# Side-chain requirements of an antibody Fv directed at a phage tail assembly chaperone

A protein surface that mixes exposed hydrophobic side chains with charged ones poses two problems: a binder must shield the former from water without burying the latter unpartnered. The site considered here, formed by helices and their neighboring loops, is of this kind. It belongs to the phage tail assembly chaperone protein (E, or 41 or 14) of Moraxella cuniculi DSM 21768, and the sequence may represent a single domain. All structures and outcomes below come from computation, and none is measured.

Target sequence: MSKFTRDTLLKAIAKPAKPKQVTVGDQSFYIRKISVKEQSELAKLNDGKDADVFQGVANLALVGLSDEDGNQLLTTDDLDAVLQMPVEMLFGLADQINHFNGFNKTVETAEKN

Starting Fv: VH: DVQLQESGPSLVKPSQTLSLTCSVTGDTRNIYIWSWIRKFPGNRLEYMGYVLLRDMTYYNPSLKSRISITRDTSKNQYYLDLNSVTTEDTATYYCANYLGDYWGQGTLVTVSA VL: DIVLTQSPATLSVTPGNSVSLSCRASQSRKDKLHWYQQKSHESPRLLIKYVSTLESGIPSRFRGRGRGTRFRLSINSVETEDFGMYFCQQTSGYSYTFGGGTKLEIK

Folding the sequences together gives this model.
Amino acid sequence: MSKFTRDTLLKAIAKPAKPKQVTVGDQSFYIRKISVKEQSELAKLNDGKDADVFQGVANLALVGLSDEDGNQLLTTDDLDAVLQMPVEMLFGLADQINHFNGFNKTVETAEKN
Amino acid sequence: DVQLQESGPSLVKPSQTLSLTCSVTGDTRNIYIWSWIRKFPGNRLEYMGYVLLRDMTYYNPSLKSRISITRDTSKNQYYLDLNSVTTEDTATYYCANYLGDYWGQGTLVTVSA
Amino acid sequence: DIVLTQSPATLSVTPGNSVSLSCRASQSRKDKLHWYQQKSHESPRLLIKYVSTLESGIPSRFRGRGRGTRFRLSINSVETEDFGMYFCQQTSGYSYTFGGGTKLEIK
């Protein structure tokens, strides 16, 4: 790793960040860092015709929940299951994911002054 | 049963910051999204913005350079700060939850020299 | 920006008659449209959520319908307590907006 090249850079940035273990209520979860590409896809999901704040929170959980290795655990096929979570658990997870990723707000709030 | 109540000054001078507090009492376990709404003379309503989770916010684009909504979960309070007010900010200010199941009584704020 | 246009601005009606209030969205709102009533000196009151779902405690004479960009609130046999302001609200996405309101007044 003493030489900075295109190949060593691309290899380094492809490595997933280490996930974080968090507890919400009495349940434990792994949460992950969300890539720039995933943030863009999250913004598109949140801009859909049926999107609202609850689906936005659920979409954040879909992208931000992780296995032990930092890989995305859920897909958009799991949205209905995520929406059936207790509201305090879903919002607690979303809060943890948001802060782990440095998102104080959704993509729309990135324009805040 | 949930109760919301606005408090703060009823008179603010132009160019100052309007600061309001919403105090929340009762069983808030199912209330996660905390809004500010104002009614102008002439009965027009404007949705100003909201805060959810710890500090995730959305602001109406017409206000986003002047508005801040924050909360203190330990006090069951959330706040509105509106900077650089003009006489056009004279309105009745309401705090409310998402979809407006619960509203405060409203507080009239007059902006006048 | 989503604009909600309510019409008419004022609707005069004799109690016992039925009315219909219009809300038109500048873009499709599918099912994220809600209706509020506000009487003088009161806070707004949610009547109907998601186009057509009555809130608990709201009389069945209130009915919402619509699709896409065109929505209506109907009041069958208007009663004296129904006079006041009516607002539609959209909550699609994160930018929530209200319509300009319709004043329902006694004829």

Residues are numbered sequentially along each chain, without an antibody numbering scheme. In the starting model, heavy Y32, I33 and L53 surround target F91, heavy R54 pairs with target D95, and heavy Y98 rests on target F54. Light G93 and Y94 reach target A51 and N46, respectively. Each candidate is made from the current lead, initially this Fv, and compared with it.

## 1. Heavy R54→L + heavy Y58→F

For this pair, the predicted binding verdict is unfavorable. Heavy R54, in CDR-H2, forms a salt bridge and a backbone hydrogen bond with target D95 and lies against target H99, whereas heavy Y58 makes no persistent contact. The candidate cannot be placed reliably, so its contacts are unknown. Leucine cannot pair with a carboxylate, which is a plausible cause.

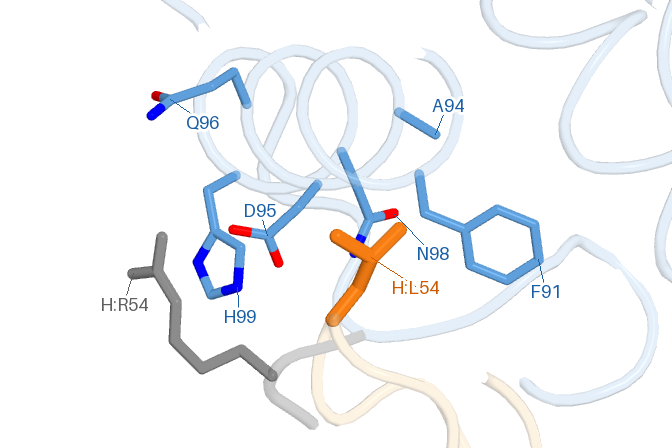
Heavy R54→L near target D95 and H99, with the old side chain in gray, the new one in orange and target residues in blue. The close-ups each come from a single predicted structure, whose polar contacts are dashed; some don't hold up in repeat predictions, and the text doesn't count them.

## 2. Heavy D55→W + heavy Y98→F

With these mutations, predicted binding goes down. Heavy D55 only grazes target N98, H99, N104 and K105, while heavy Y98, in CDR-H3, covers target F54. No dependable pose emerges. A bulky indole may fit poorly among these polar residues, or the tyrosine hydroxyl may matter.

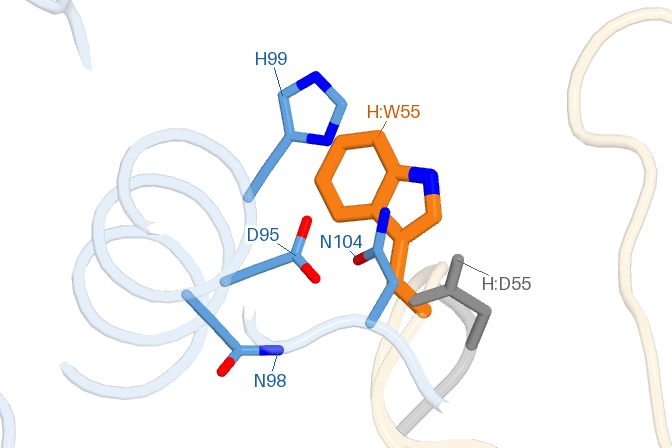
Heavy D55→W beside target N98, H99 and N104.

## 3. Heavy Y32→K + light Y96→F

The computed result is weaker binding to the target. Heavy Y32, in CDR-H1, lies across target V87, E88 and F91 and hydrogen-bonds to the E88 backbone; light Y96 merely brushes target V53. The new binding mode is unresolved. Although lysine could pair with target E88, its charge probably suits the flanking hydrophobic residues poorly.

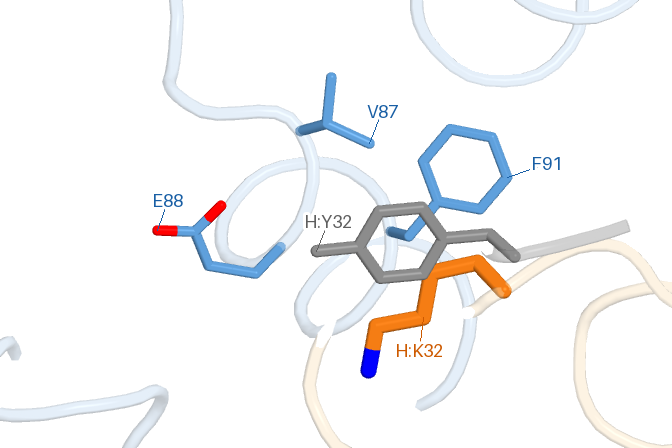
Heavy Y32→K with target V87, E88 and F91.

## 4. Heavy Y32→R + heavy L52→V

If these mutations are made, expected binding falls sharply. Arginine again brings charge toward target V87 and F91, while valine shortens a CDR-H2 residue only marginally in contact with target V53, V57 and F91. The charge is the more obvious suspect, but without a credible complex this remains an inference.

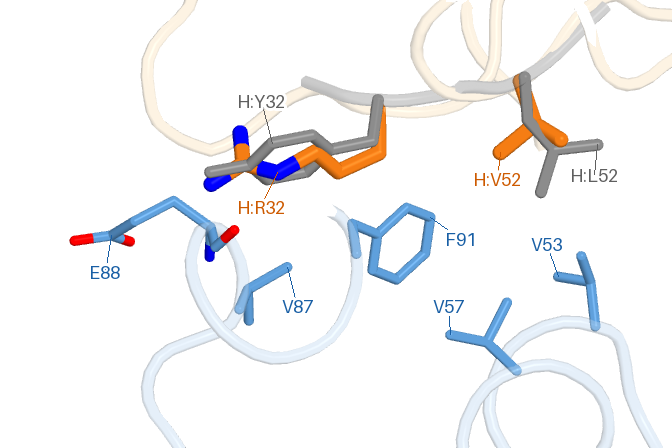
Heavy Y32→R + heavy L52→V among target V53, V57, V87, E88 and F91.

## 5. Heavy Y98→S + light K32→R

The modelled verdict on binding is unfavorable, and the candidate's position is uncertain. Serine is probably too small to cover target F54 as heavy Y98 does. The CDR-L1 mutation keeps a positive charge where light K32 just reaches target D52, so it appears the milder change.

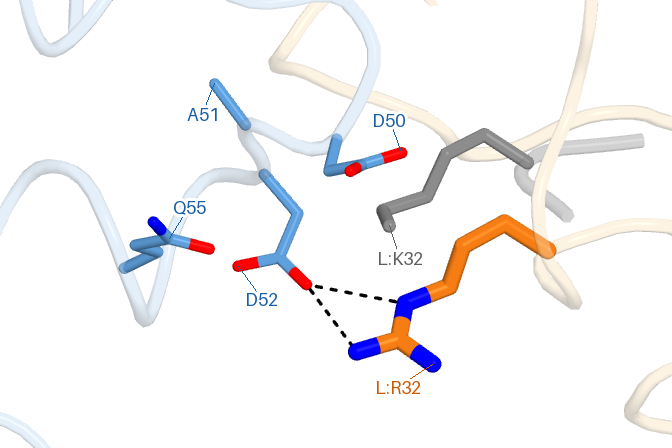
Light K32→R near target D50, A51 and D52.

## 6. Heavy Y98→T + light S95→R

Here predicted binding drops steeply, with no trustworthy pose. Threonine, like serine, removes the ring that meets target F54. Arginine adds bulk and charge to CDR-L3 at a position without stable target contact, and either mutation could account for the size of the loss.

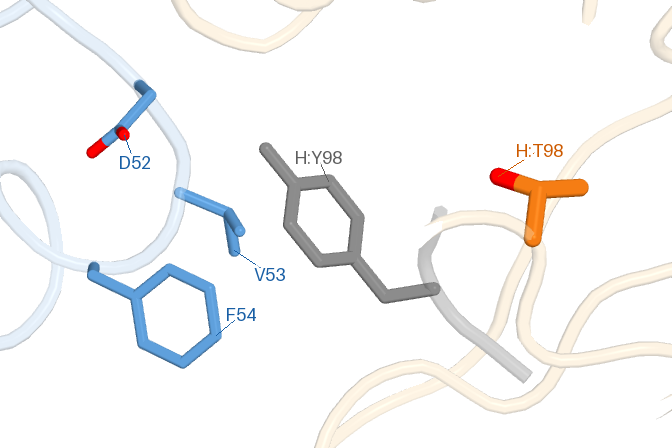
Heavy Y98→T beside target D52, V53 and F54.

## 7. Heavy Y32→F + heavy R54→K

Computation gives weaker binding for this conservative pair. Phenylalanine cannot supply the hydrogen bond from heavy Y32 to the target E88 backbone, and lysine offers target D95 fewer hydrogen-bonding options than arginine. No reliable structure shows which matters, but preserving side-chain class is evidently not enough here.

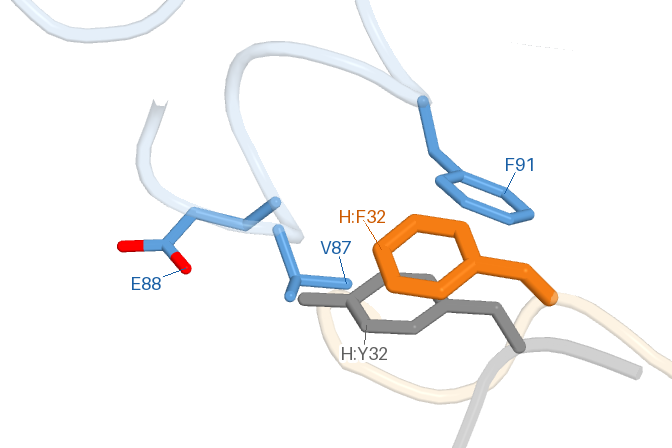
Heavy Y32→F with target V87, E88 and F91.

## 8. Heavy D55→N + heavy Y98→L + light Y94→N

When all three are introduced, binding is expected to decline. Heavy D55 loses its charge, heavy Y98 loses the ring facing target F54, and light Y94 loses the ring that contacts target N46 and V53, along with the hydroxyl at N46. The pose is undetermined, although reduced aromatic coverage is a reasonable explanation.

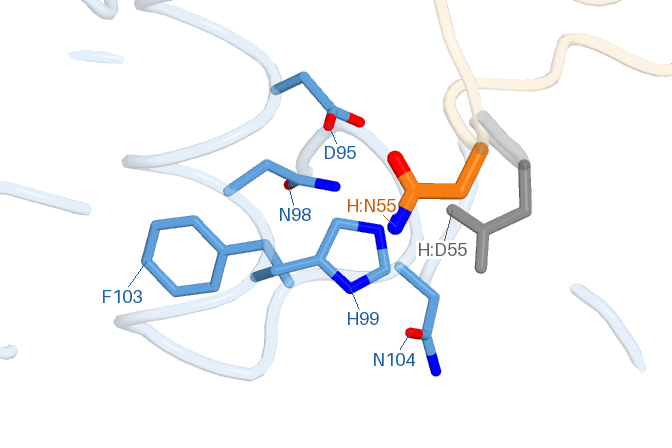
Heavy D55→N near target N98, H99 and N104.

## 9. Heavy Y32→D + light Y94→I

The predicted verdict is strongly unfavorable, and no convincing complex forms in the model. Aspartate would set a negative charge beside target E88 while uncovering target V87 and F91. Isoleucine could still meet target V53 but cannot reproduce the hydrogen bond from light Y94 to target N46.

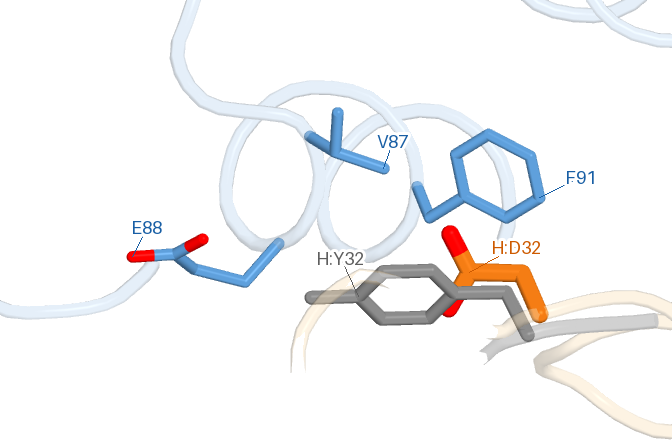
Heavy Y32→D facing target V87, E88 and F91.

## 10. Heavy L52→A + light Y96→L

With this pair, predicted binding goes up, and the candidate becomes the current lead. Both mutations trim marginal contacts: heavy A52 now skims only target F91, and light L96 no longer reaches target V53.

The Fv also shifts. Heavy L53 exchanges target A94 and D95 for V87 and E88, heavy R54 gains target G92, and heavy Y32 leaves target F91. The smaller side chains may allow a better overall fit, but their own contacts do not explain the gain.

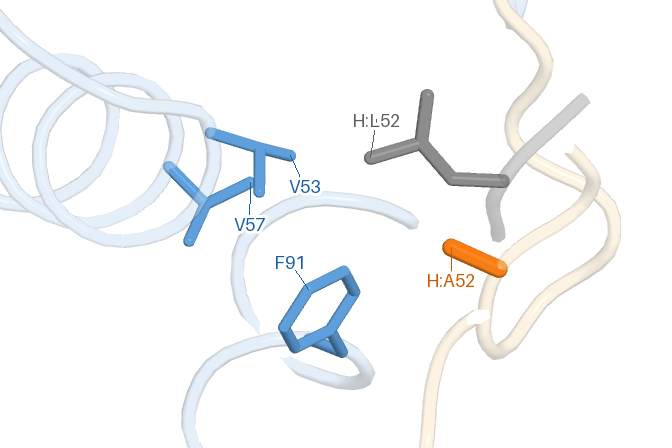
Heavy L52→A near target V53, V57 and F91.

## 11. Heavy L53→Q + heavy T57→P

The computed outcome is much weaker binding, without a reliable pose. In the current lead, heavy L53 rests on target V87, E88 and F91, and heavy T57 forms backbone hydrogen bonds with target K105 and V107. Glutamine places a polar amide against a largely hydrophobic patch. Proline lacks a backbone NH and would probably disrupt the pairing with the target loop.

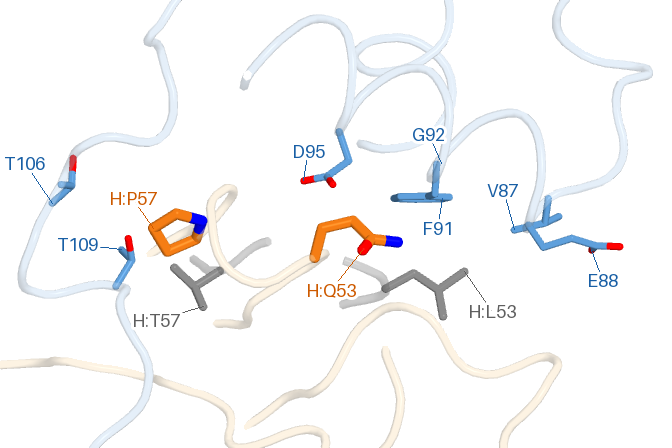
Heavy L53→Q + heavy T57→P with target V87, E88, F91, T106 and T109.

## 12. Heavy Y32→M + heavy A52→Y

If both mutations are made, expected binding rises, and both enter the current lead. Heavy M32 retains the tyrosine's contacts with target V87 and E88 and adds F91. Heavy Y52 packs against target V53 and V57, which alanine does not reach.

The pose moves again: heavy I33 gains target F91, heavy L53 returns from target V87 and E88 to A94 and D95, and heavy R54 leaves target G92. A flexible, uncharged methionine and a larger ring plausibly cover the hydrophobic surface more completely, though their contributions cannot be separated.

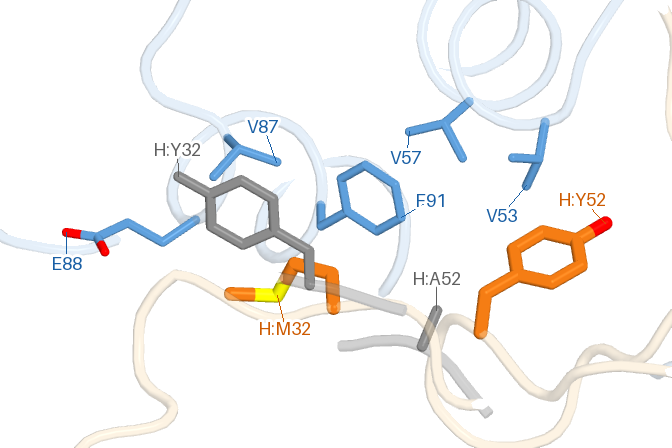
Heavy Y32→M + heavy A52→Y against target V53, V57, V87, E88 and F91.

## 13. Heavy L53→F + heavy D101→E + light K30→S

The predicted binding verdict is favorable, and all three mutations are carried forward. Heavy F53 keeps the leucine's contacts with target F91, A94 and D95 and extends to V57 and N98. Heavy position 101 has no lasting target contact in either form. Light S30 gives up the lysine's salt bridge to target D50 and only skirts target K49 and D50, while light K32 gains target D52.

Heavy Y52 also loses target V57, and heavy R54 loses its backbone hydrogen bond to target D95. The phenyl ring's wider reach is the likeliest compensation, although it is not tested alone.

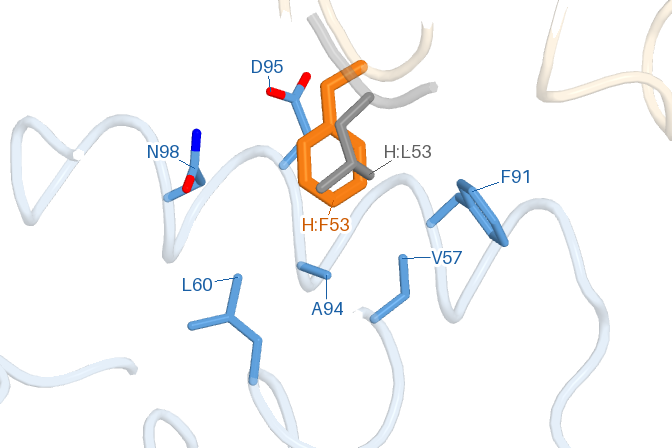
Heavy L53→F among target V57, L60, F91, A94, D95 and N98.

## 14. Heavy R54→S + light Y94→F

For these mutations, modelled binding goes down markedly. Heavy S54 still hydrogen-bonds to target D95, but the arginine's salt bridge and its contact with target H99 disappear. Light F94 retains target V53 while exchanging target V107 for N46. A neutral hydrogen bond may be a poor substitute for the ion pair, and the lost contact with the target loop may add to the cost.

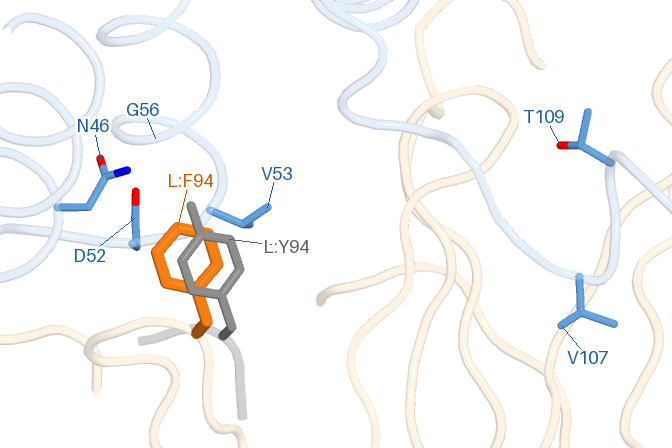
Light Y94→F near target N46, V53 and V107.

## 15. Heavy M32→Y + heavy M56→Y + light Y94→F

Far weaker binding is computed, and the pose is unresolved. Rigid rings replace heavy M32, which meets target V87, E88 and F91, and heavy M56, which follows target N104, K105 and V107. These surfaces may accommodate flexible side chains better. However, light Y94→F, beside target V53 and V107, is shared with the preceding candidate and could contribute to both losses.

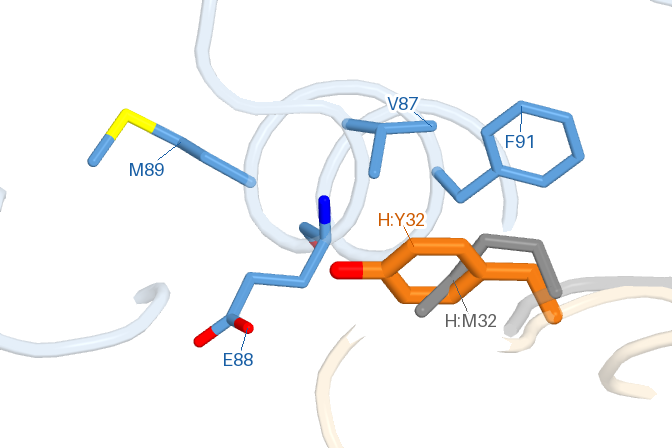
Heavy M32→Y beside target V87, E88, M89 and F91.

## 16. Heavy N30→I + heavy Y98→M

Making these changes lowers expected binding. Heavy I30 has only a slight contact with target V87, against which the asparagine packs, and heavy M32 loses that residue too. Heavy M98 preserves the tyrosine's contacts with target V53 and F54, while heavy L99 gains target F54 and light K32 gains target D50. Poorer coverage of target V87 may outweigh these additions, or methionine may fit less well than tyrosine against the same partners.

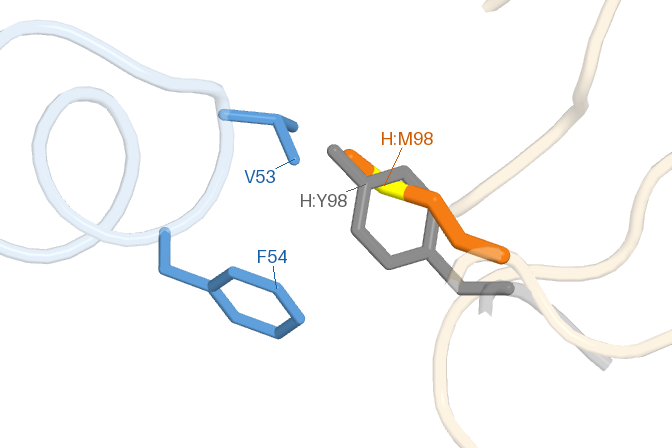
Heavy Y98→M with target V53 and F54.

## 17. Heavy F53→R + heavy D55→E + light Y94→R

The modelled verdict is decidedly unfavorable, with no secure placement on the target. Arginines replace the rings of heavy F53, beside target V57, F91 and A94, and light Y94, beside target V53 and V107. Burying charge at these sites is probably costly. Glutamate keeps the charge of heavy D55 but may alter its salt bridge with target K105.

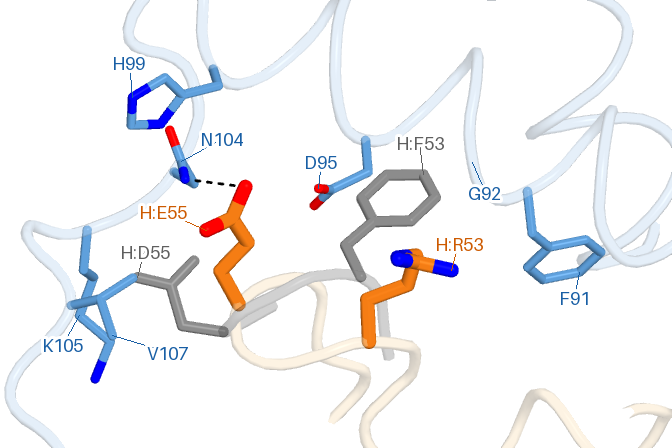
Heavy F53→R + heavy D55→E near target F91, D95, H99, K105 and V107.

## What the target asks of a binder

The best design is candidate 13, which is predicted to bind far better than the starting Fv, with moderate confidence in the modelled interface. Relative to the start, it carries heavy Y32→M + L52→Y + L53→F + D101→E and light K30→S + Y96→L.

Final Fv: VH: DVQLQESGPSLVKPSQTLSLTCSVTGDTRNIMIWSWIRKFPGNRLEYMGYVYFRDMTYYNPSLKSRISITRDTSKNQYYLDLNSVTTEDTATYYCANYLGEYWGQGTLVTVSA VL: DIVLTQSPATLSVTPGNSVSLSCRASQSRSDKLHWYQQKSHESPRLLIKYVSTLESGIPSRFRGRGRGTRFRLSINSVETEDFGMYFCQQTSGYSLTFGGGTKLEIK

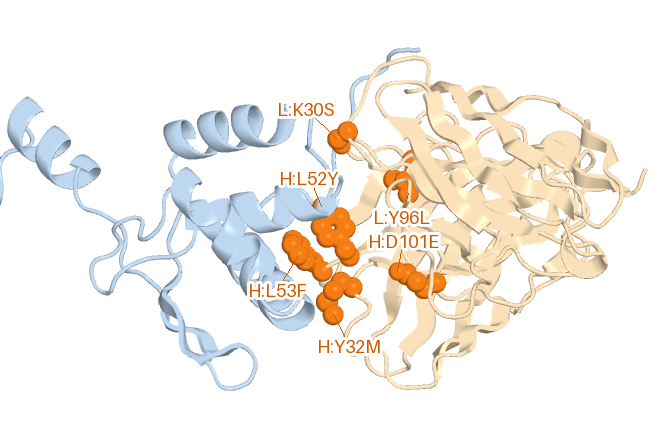
The whole final complex, with the target in pale blue, the binder in pale orange and the side chains that differ from the start as orange spheres.

The predictions favor broad, uncharged coverage of target V53, F54, V57, V87 and F91. This is supplied by a flexible methionine at heavy 32, isoleucine at heavy 33, and aromatic rings at heavy 52 and 53. They also favor keeping tyrosine at heavy 98 and light 94, since every candidate replacing either fares worse.

Around this core, the preferred model pairs heavy R54 with target D95, heavy D55 with target K105, and framework residue heavy K64 with target E108. Heavy M56 and the backbone of heavy T57 hold the target loop around K105 and V107, while light K32 and G93 engage target D50 to D52.

The predictions argue against charge at heavy 32, polar or charged side chains at heavy 53, replacement of heavy R54, and proline at heavy 57. Because every candidate combines mutations, these preferences are inferences from the series as a whole.